# Reshaping a minibinder against an Exiguobacterium nucleotidyltransferase family protein

The target, a nucleotidyltransferase family protein from Exiguobacterium, or possibly one domain of it: MQETNEMYQSLYENETLREQLILVDRLGLPDAWICAGYIRSLIWGLTLTEEQDIDVVYYDATDTSEATEKQYKEQLKSWQPLPWSVKNQARMHLKNELPPYQSTCDAIAHFPETVTAIAAKLTDGQLQLYLPYGAADLQTRTIRPTPLFSKGLPRHTIFQKRVTGKGWDKRSDLRIVDRF

The starting minibinder, 69 residues long: MIEVTEEGDFVFVRARNEPGLDQLDQFLRVLDAAVERAAGVESPSDLDLYHIQTRDGVTHYQFRRLRRQ

In silico complex, binder last:
């Protein structure tokens, strides 16, 4: 549990993340979070590479247009010229060939790896974290598929392609497992 | 004051931030309270952090119980 508290403190004390969360909150998007590989990189103490996105996800079933996503992305870029990605999770089930998600947190829980299913937001100026699969894999640097991507299921190929495409299988500091 | 409730597979803890405690001390007190109050939990390692939020000086912790082997 000391490692869990240290992870938590590092995010609370990260002024760069706080500024980014303030900008996302300012957009006024429904149920919006910064999530996935960017949050994982902050926890592991990695710096953002020019190819790494800052993933913003939200949930608005009343406007699923990609033009709206692009508009929010451009607004964020005008405030800070960073590699923002803005995706409405209310439309993402179609791309993932899944039933409709019920919320942003539901969508996050369906991300391909446990260590990718993590998100942060500000509520009333305070940090909020969501970790549907806990902190253990983050602490042990374990790359593990979430349930739908586990070995023996059709989506496991997506997990495998991500492991090789991101070079995780060549990292000596990462432990790769094939099942949830 | 630390308040602990249980609902399903979750243990909820509400803890008011106390002046003079660092976040590690506060977190450990929260975890100890959750272990003490939760049925079927034998140690802090039987709880997994699921969600955390701070509002108005109160931190709301949500832990998920791990199943015993």

The site had two parts. The binder's third strand ran alongside the target's 128–134 stretch, pairing its backbone with target L129 and L131. The binder's first helix lay against the target's N-terminal end, at M1, N5 and Q9.

Every structure and outcome here came from a model's prediction, not from an experiment. Each round began from the best design so far, and swaps were carried forward only if they improved on it.

## Round 1: Y50->Q

With Y50->Q, the binder was predicted to bind more weakly than the starting design. The tyrosine, on the third strand, had rested against target Y130 and P132 while its backbone hydrogen-bonded to target L131. The variant could not be placed reliably, so what glutamine did instead was unclear.

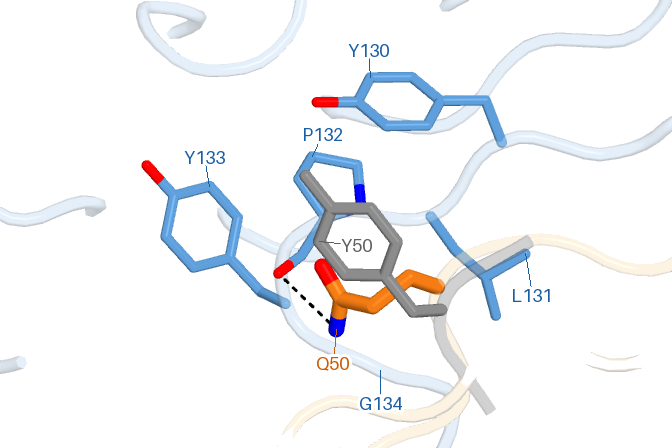
Y50->Q beside target Y130, L131 and P132, with the old side chain in gray, the new one in orange and target residues in blue. Here and below, any dashes link polar atoms that lie close in one sampled model; the description keeps to bonds found in a majority of the models.

## Round 2: Q23->K + F27->Y + Q53->E

After Q23->K + F27->Y + Q53->E, the modelled interface was plausibly less stable. On the binder's helix, Q23 and F27 had met target Q9 and N5 respectively, while strand residue Q53 had met target Q128. Two charges and a hydroxyl arrived together, and without a dependable pose none could be singled out.

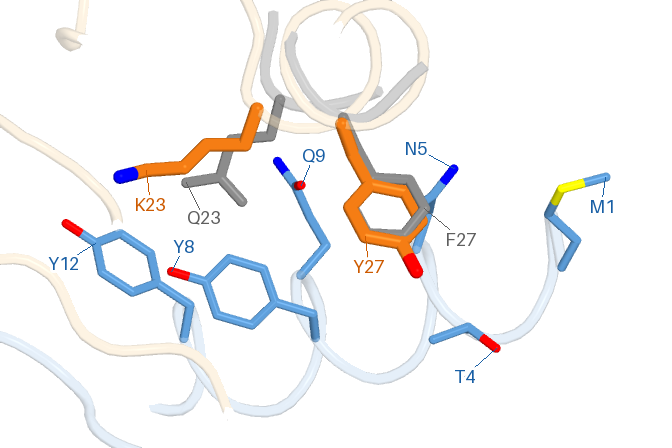
Q23->K and F27->Y near target N5, Y8, Q9 and Y12.

## Round 3: L49->G

For L49->G, the result was a loss in predicted binding. This third-strand leucine had touched both target T4 and L131, bridging the two parts of the site. The variant's placement was uncertain, but glycine has no side chain to fill that space and may also have loosened the strand.

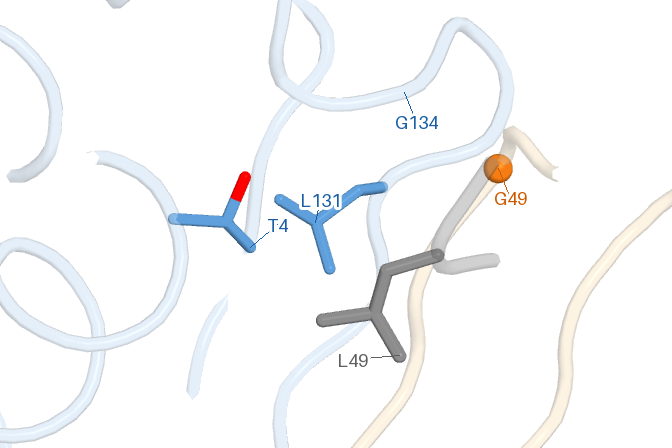
L49->G laid onto the earlier design's pose, with target T4, L131 and G134.

## Round 4: I52->F

The prediction for I52->F was that binding would probably be compromised. The isoleucine had leaned on target Y8, with its backbone bonded to target L129, and no convincing arrangement emerged for its replacement. Both side chains are hydrophobic, so size or shape was the likelier problem: a ring may not have fitted where a compact, branched group did.

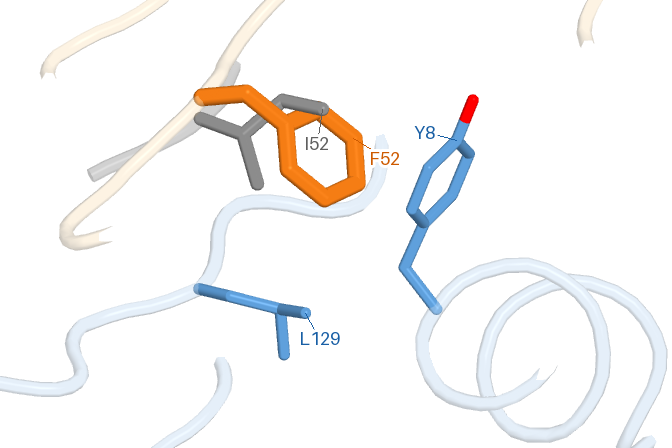
I52->F beside target Y8 and L129.

## Round 5: L49->R

The L49->R binder was expected to bind more weakly than the best design so far. It had no well-defined pose to replace leucine's contacts with target T4 and L131. Taken with the glycine result, this suggested that bulk alone was insufficient, and that a charge suited this largely nonpolar spot poorly.

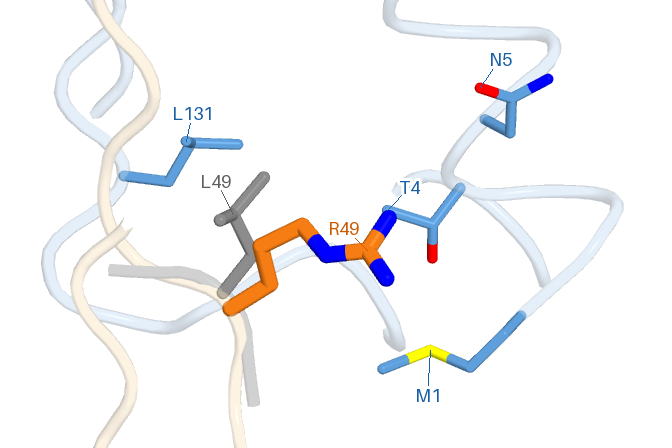
L49->R laid onto the earlier design's pose, with target M1, T4, N5 and L131.

## Round 6: P44->M + T59->K + F63->Y

P44->M + T59->K + F63->Y left the computed interface plausibly less stable. Binder P44, in a loop, had only grazed target M1, and T59 and F63 on the fourth strand had made no lasting contact. The variant could not be positioned with confidence, and the contacts did not explain why.

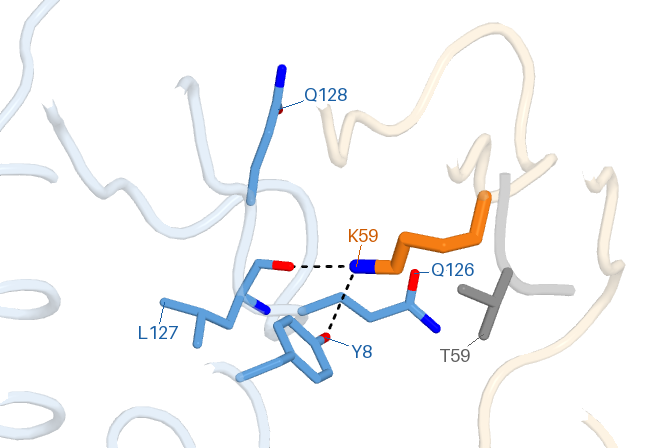
T59->K with target Y8, Q126, L127 and Q128.

## Round 7: Y50->I

Predicted binding for Y50->I came out as a loss. Isoleucine generally suits strands, yet the variant found no reliable fit. In this background, it may have been a poor substitute for the flat ring that had lain against target Y130 and P132.

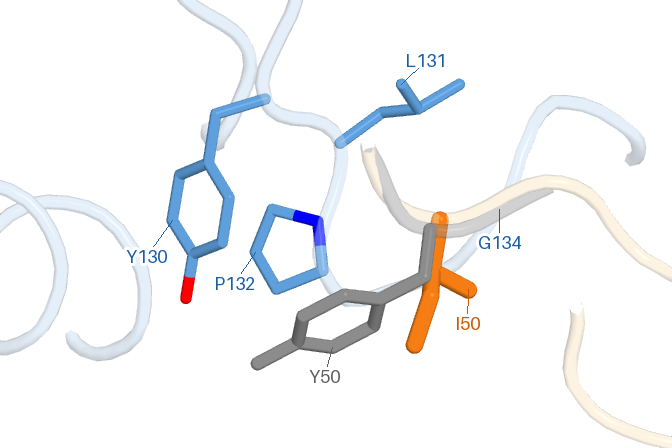
Y50->I beside target Y130, L131 and P132.

## Round 8: D48->E + H51->M + F63->N

With D48->E + H51->M + F63->N, the model indicated that binding would probably suffer. Binder D48 had sat against target G134, while H51 had hydrogen-bonded to target Q128 and touched target Y130. Binder F63 had no steady partner on the target. The new contacts were unresolved, leaving any of the three swaps a possible cause.

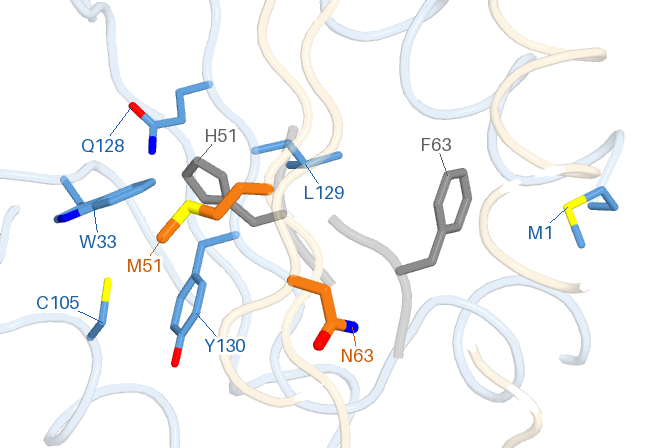
H51->M and F63->N with target W33, Q128, L129 and Y130.

## Round 9: Q23->Y + L49->H + Q53->N

The binder carrying Q23->Y + L49->H + Q53->N was predicted to bind more weakly. These positions had contacted target Q9, T4, L131 and Q128, and the variant gave no trustworthy pose. Trouble from a more polar residue at binder position 49 would have fitted the earlier rounds, although that swap was not isolated.

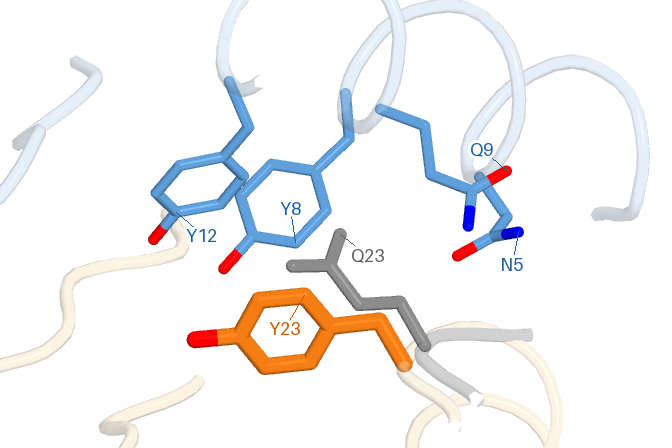
Q23->Y laid onto the earlier design's pose, with target N5, Y8, Q9 and Y12.

## Round 10: L31->V + L49->F + Y50->F

After L31->V + L49->F + Y50->F, the predicted interface was plausibly less stable. The swaps shortened a helix residue that had touched target M1, enlarged the one against target T4 and L131, and removed a hydroxyl near target Y130. All three replacements were hydrophobic, yet the pose became uncertain. The starting design remained the best so far.

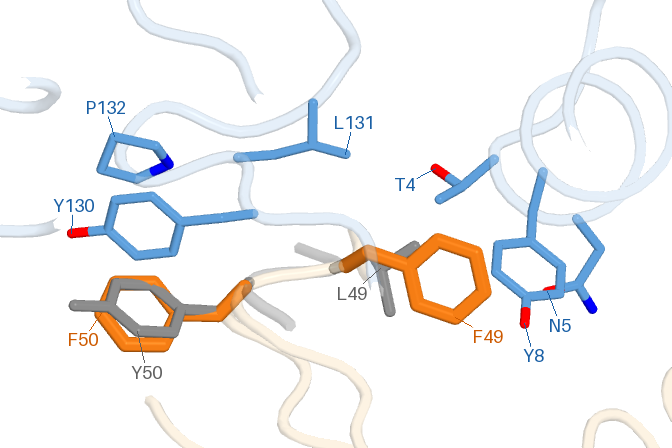
Y50->F and L49->F with target T4, Y130, L131 and P132.

## Round 11: V13->A + S45->D + Y50->Q

For V13->A + S45->D + Y50->Q, the result was a large gain in predicted binding, and all three swaps were carried forward. Binder Q50 gave up the tyrosine's packing, kept the backbone bond to target L131 and added a hydrogen bond to the backbone of target P132. Loop residue D45 now brushed target M1, Q2 and E3, where serine had made no steady contact. Position 13, on the binder's second strand, stayed out of the interface.

Elsewhere, binder D22 gained a hydrogen bond to target Y12, and Q23 met target Q126 and bonded to the backbone of target L127. Binder L31 lost its contact with target M1, while H51 lost its hydrogen bond, and Q53 its packing, with target Q128.

Remember that Y50->Q had lost on its own. The gain therefore depended on one or both of its companions. Aspartate often suits the exposed backbone amides at the start of a helix, and alanine might have let the binder's fold settle differently, but neither was tested alone.

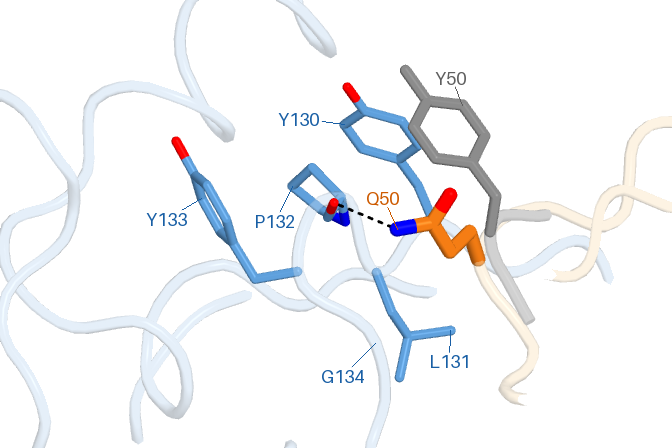
Y50->Q with target Y130, L131, P132, Y133 and G134.

## Round 12: Q53->I

The prediction for Q53->I was that binding would probably improve, and the swap was kept. Glutamine had only skimmed target Q128, whereas isoleucine settled against target W33. Next door, binder T54 picked up target Q128, and I52 lost its packing against target L129. A nonpolar, strand-favoring side chain plausibly made a better partner for the tryptophan ring.

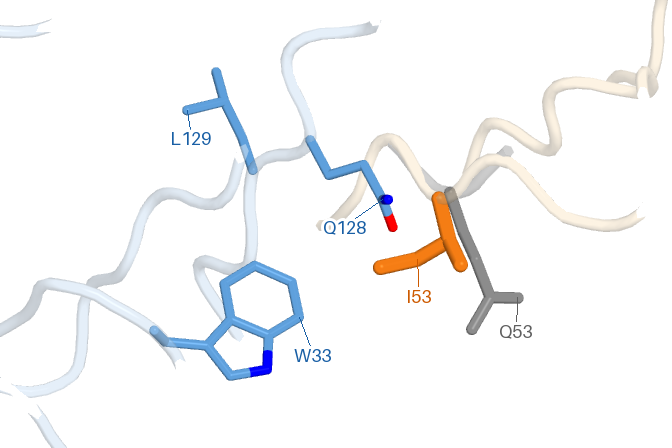
Q53->I beside target W33, Q128 and L129.

## Round 13: Q23->F + I53->P + F63->W

With Q23->F + I53->P + F63->W, the binder was predicted to bind more weakly than the best design so far. Binder F23 still lay against target Y12 and Q126, but glutamine's hydrogen bonds to target Y8 and the L127 backbone were gone. Proline, usually awkward in a strand, gave up target W33, and binder W63 only grazed target T4. New hydrogen bonds, from the F23 backbone to target Y12 and from binder T59 to target Q126, apparently did not compensate.

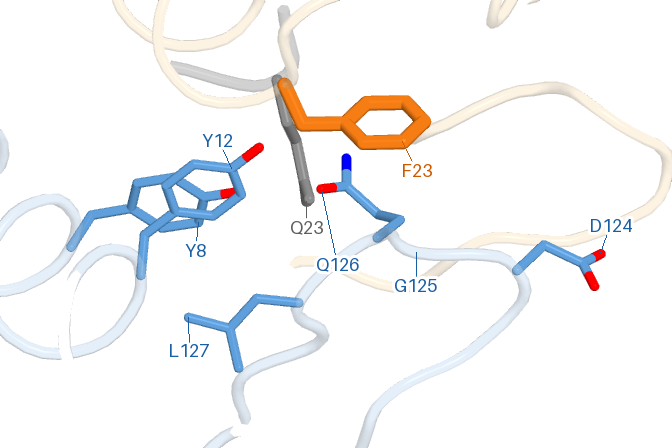
Q23->F with target Y8, Y12, G125, Q126 and L127.

## Round 14: L28->S

After L28->S, the modelled interface was plausibly about as stable as before, and the swap was not kept. Leucine and serine alike made only glancing contact with target N5. That such different side chains fared similarly suggested this helix position contributed little.

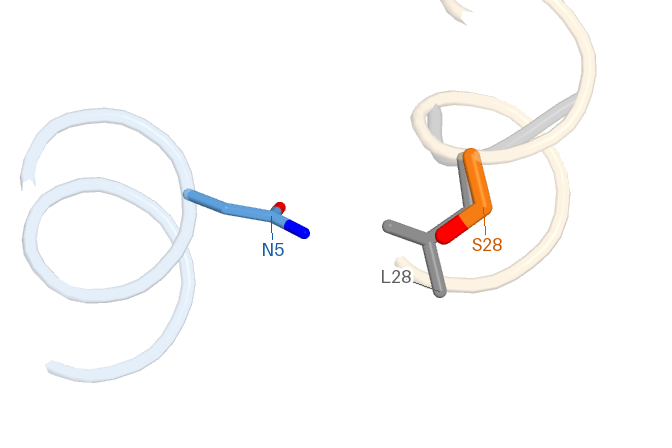
L28->S near target N5.

## Round 15: D48->V

For D48->V, the result was a large loss in predicted binding. Aspartate had touched target G134 and hydrogen-bonded to the backbone of target A135. Valine lay against both residues, but its side chain could not accept a hydrogen bond. Because this was a single swap, it pointed to that polar interaction as something extra packing could not replace.

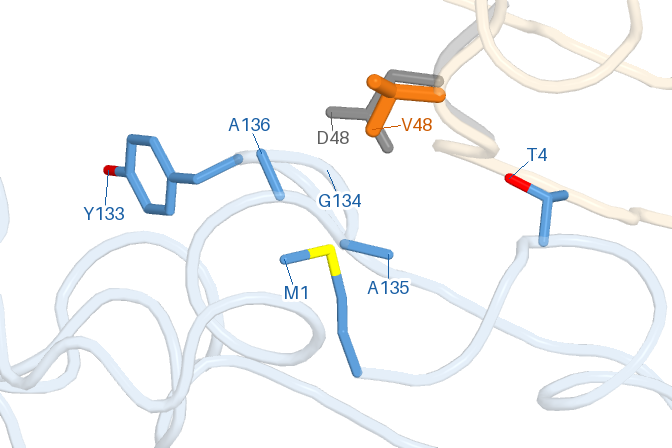
D48->V beside target Y133, G134, A135 and A136.

## Round 16: L47->R + L49->M + F63->L

With L47->R + L49->M + F63->L, the model indicated that binding would probably be severely compromised. Binder L47 had lightly touched target T4, L49 had bridged target T4 and L131, and F63 had no steady contact. No reliable pose remained. Replacing L49 was again a suspect, though the new charge nearby or the change at position 63 could also have mattered.

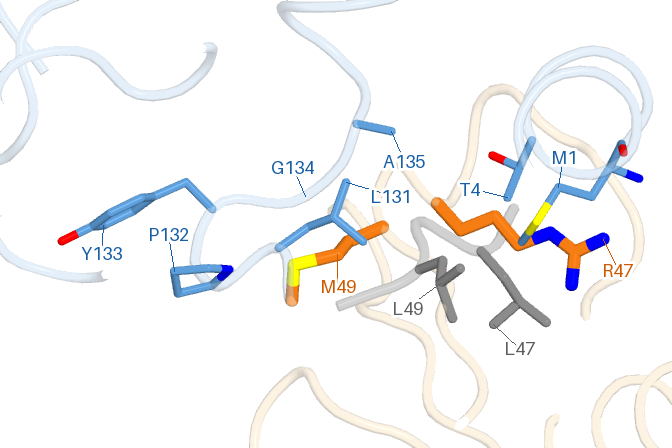
L49->M and L47->R laid onto the earlier design's pose, with target M1, T4, L131 and G134.

## Round 17: L28->T + H51->M + I53->L

The L28->T + H51->M + I53->L binder was predicted to bind about as strongly as the best design so far, and was not carried forward. Leucine preserved the contact with target W33, consistent with either aliphatic side chain serving there. Threonine, like the residue it replaced, just reached target N5. Methionine met target Y130 more loosely than histidine had, and binder T54 lost its packing on target Q128, with no evident net cost.

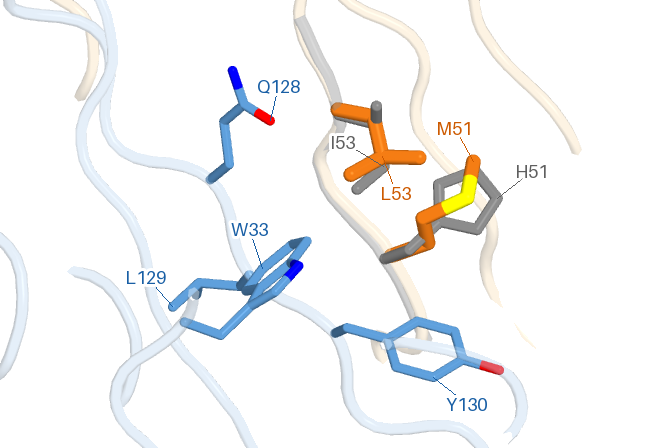
I53->L and H51->M with target W33, Q128, L129 and Y130.

## Round 18: Q23->Y + L24->S + F27->D

After Q23->Y + L24->S + F27->D, the computed interface was plausibly far less stable. Binder L24 had covered target Y8, Q9 and Y12, and F27 had pressed on target Y8; neither replacement held a steady contact. Binder Y23 lost glutamine's hydrogen bonds and lay against target N5 instead.

The whole binder shifted. It picked up contacts with target Q2, W33 and Y130, but D48 and Q50 lost their bonds to the backbones of target A135 and P132. Stripping the helix of its hydrophobic face may thus have unsettled the strand too.

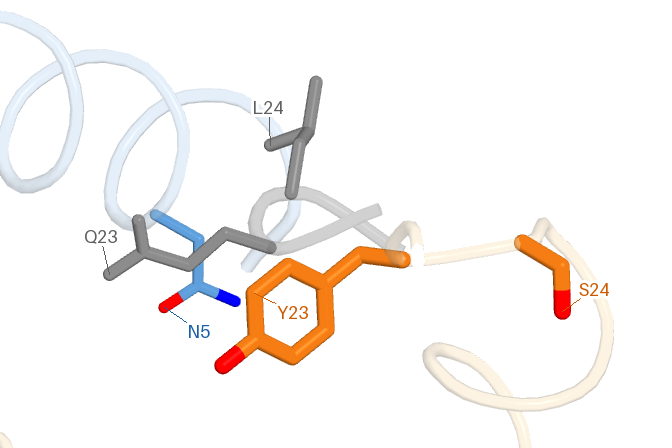
Q23->Y and L24->S near target N5, with the old binder laid onto the new pose.

## The final design: V13->A + S45->D + Y50->Q + Q53->I

The best design overall came from round 12, and it was predicted to bind far better than the start, with a confidently modelled interface.

Its sequence: MIEVTEEGDFVFARARNEPGLDQLDQFLRVLDAAVERAAGVESPDDLDLQHIITRDGVTHYQFRRLRRQ

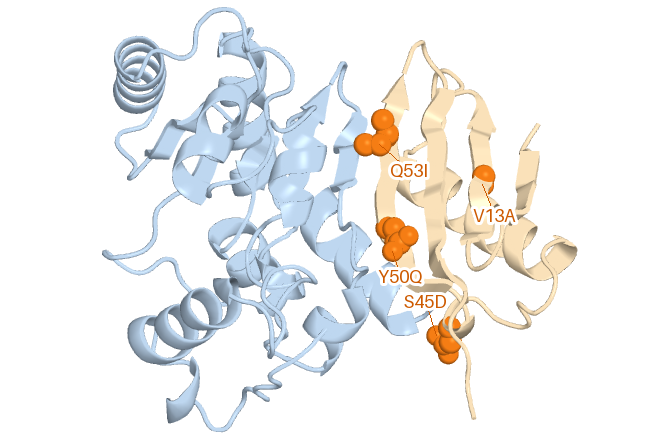
The whole final complex, with the target in pale blue, the binder in pale orange and the side chains changed by V13->A + S45->D + Y50->Q + Q53->I as orange spheres.

So what did this target want? The predictions favored a binder strand that paired its backbone with target L131, L129 and Q128, through positions 50, 52 and 54. Along it, they favored aspartate at 48 to bond with the target A135 backbone, leucine at 49 against target T4 and L131, and isoleucine at 52 against target Y8. At 53, they favored an aliphatic side chain facing target W33. Glutamine at 50 was favored only in company with alanine at 13 and aspartate at 45, which in the final model bonded to the backbone of target M1 and Q2.

In and just before the binder's helix, the favored design had hydrogen-bonding side chains at 22 and 23 and hydrophobic ones at 24 and 27, gathered around target Y8 and Y12. Position 28 appeared tolerant.

The predictions argued against valine at 48, glycine or arginine at 49, phenylalanine at 52 and the lone swaps tried at 50. Less directly, since those swaps came in groups, they also argued against other replacements for L49, an aromatic ring at 23, proline at 53 and small polar residues on the helix's hydrophobic face.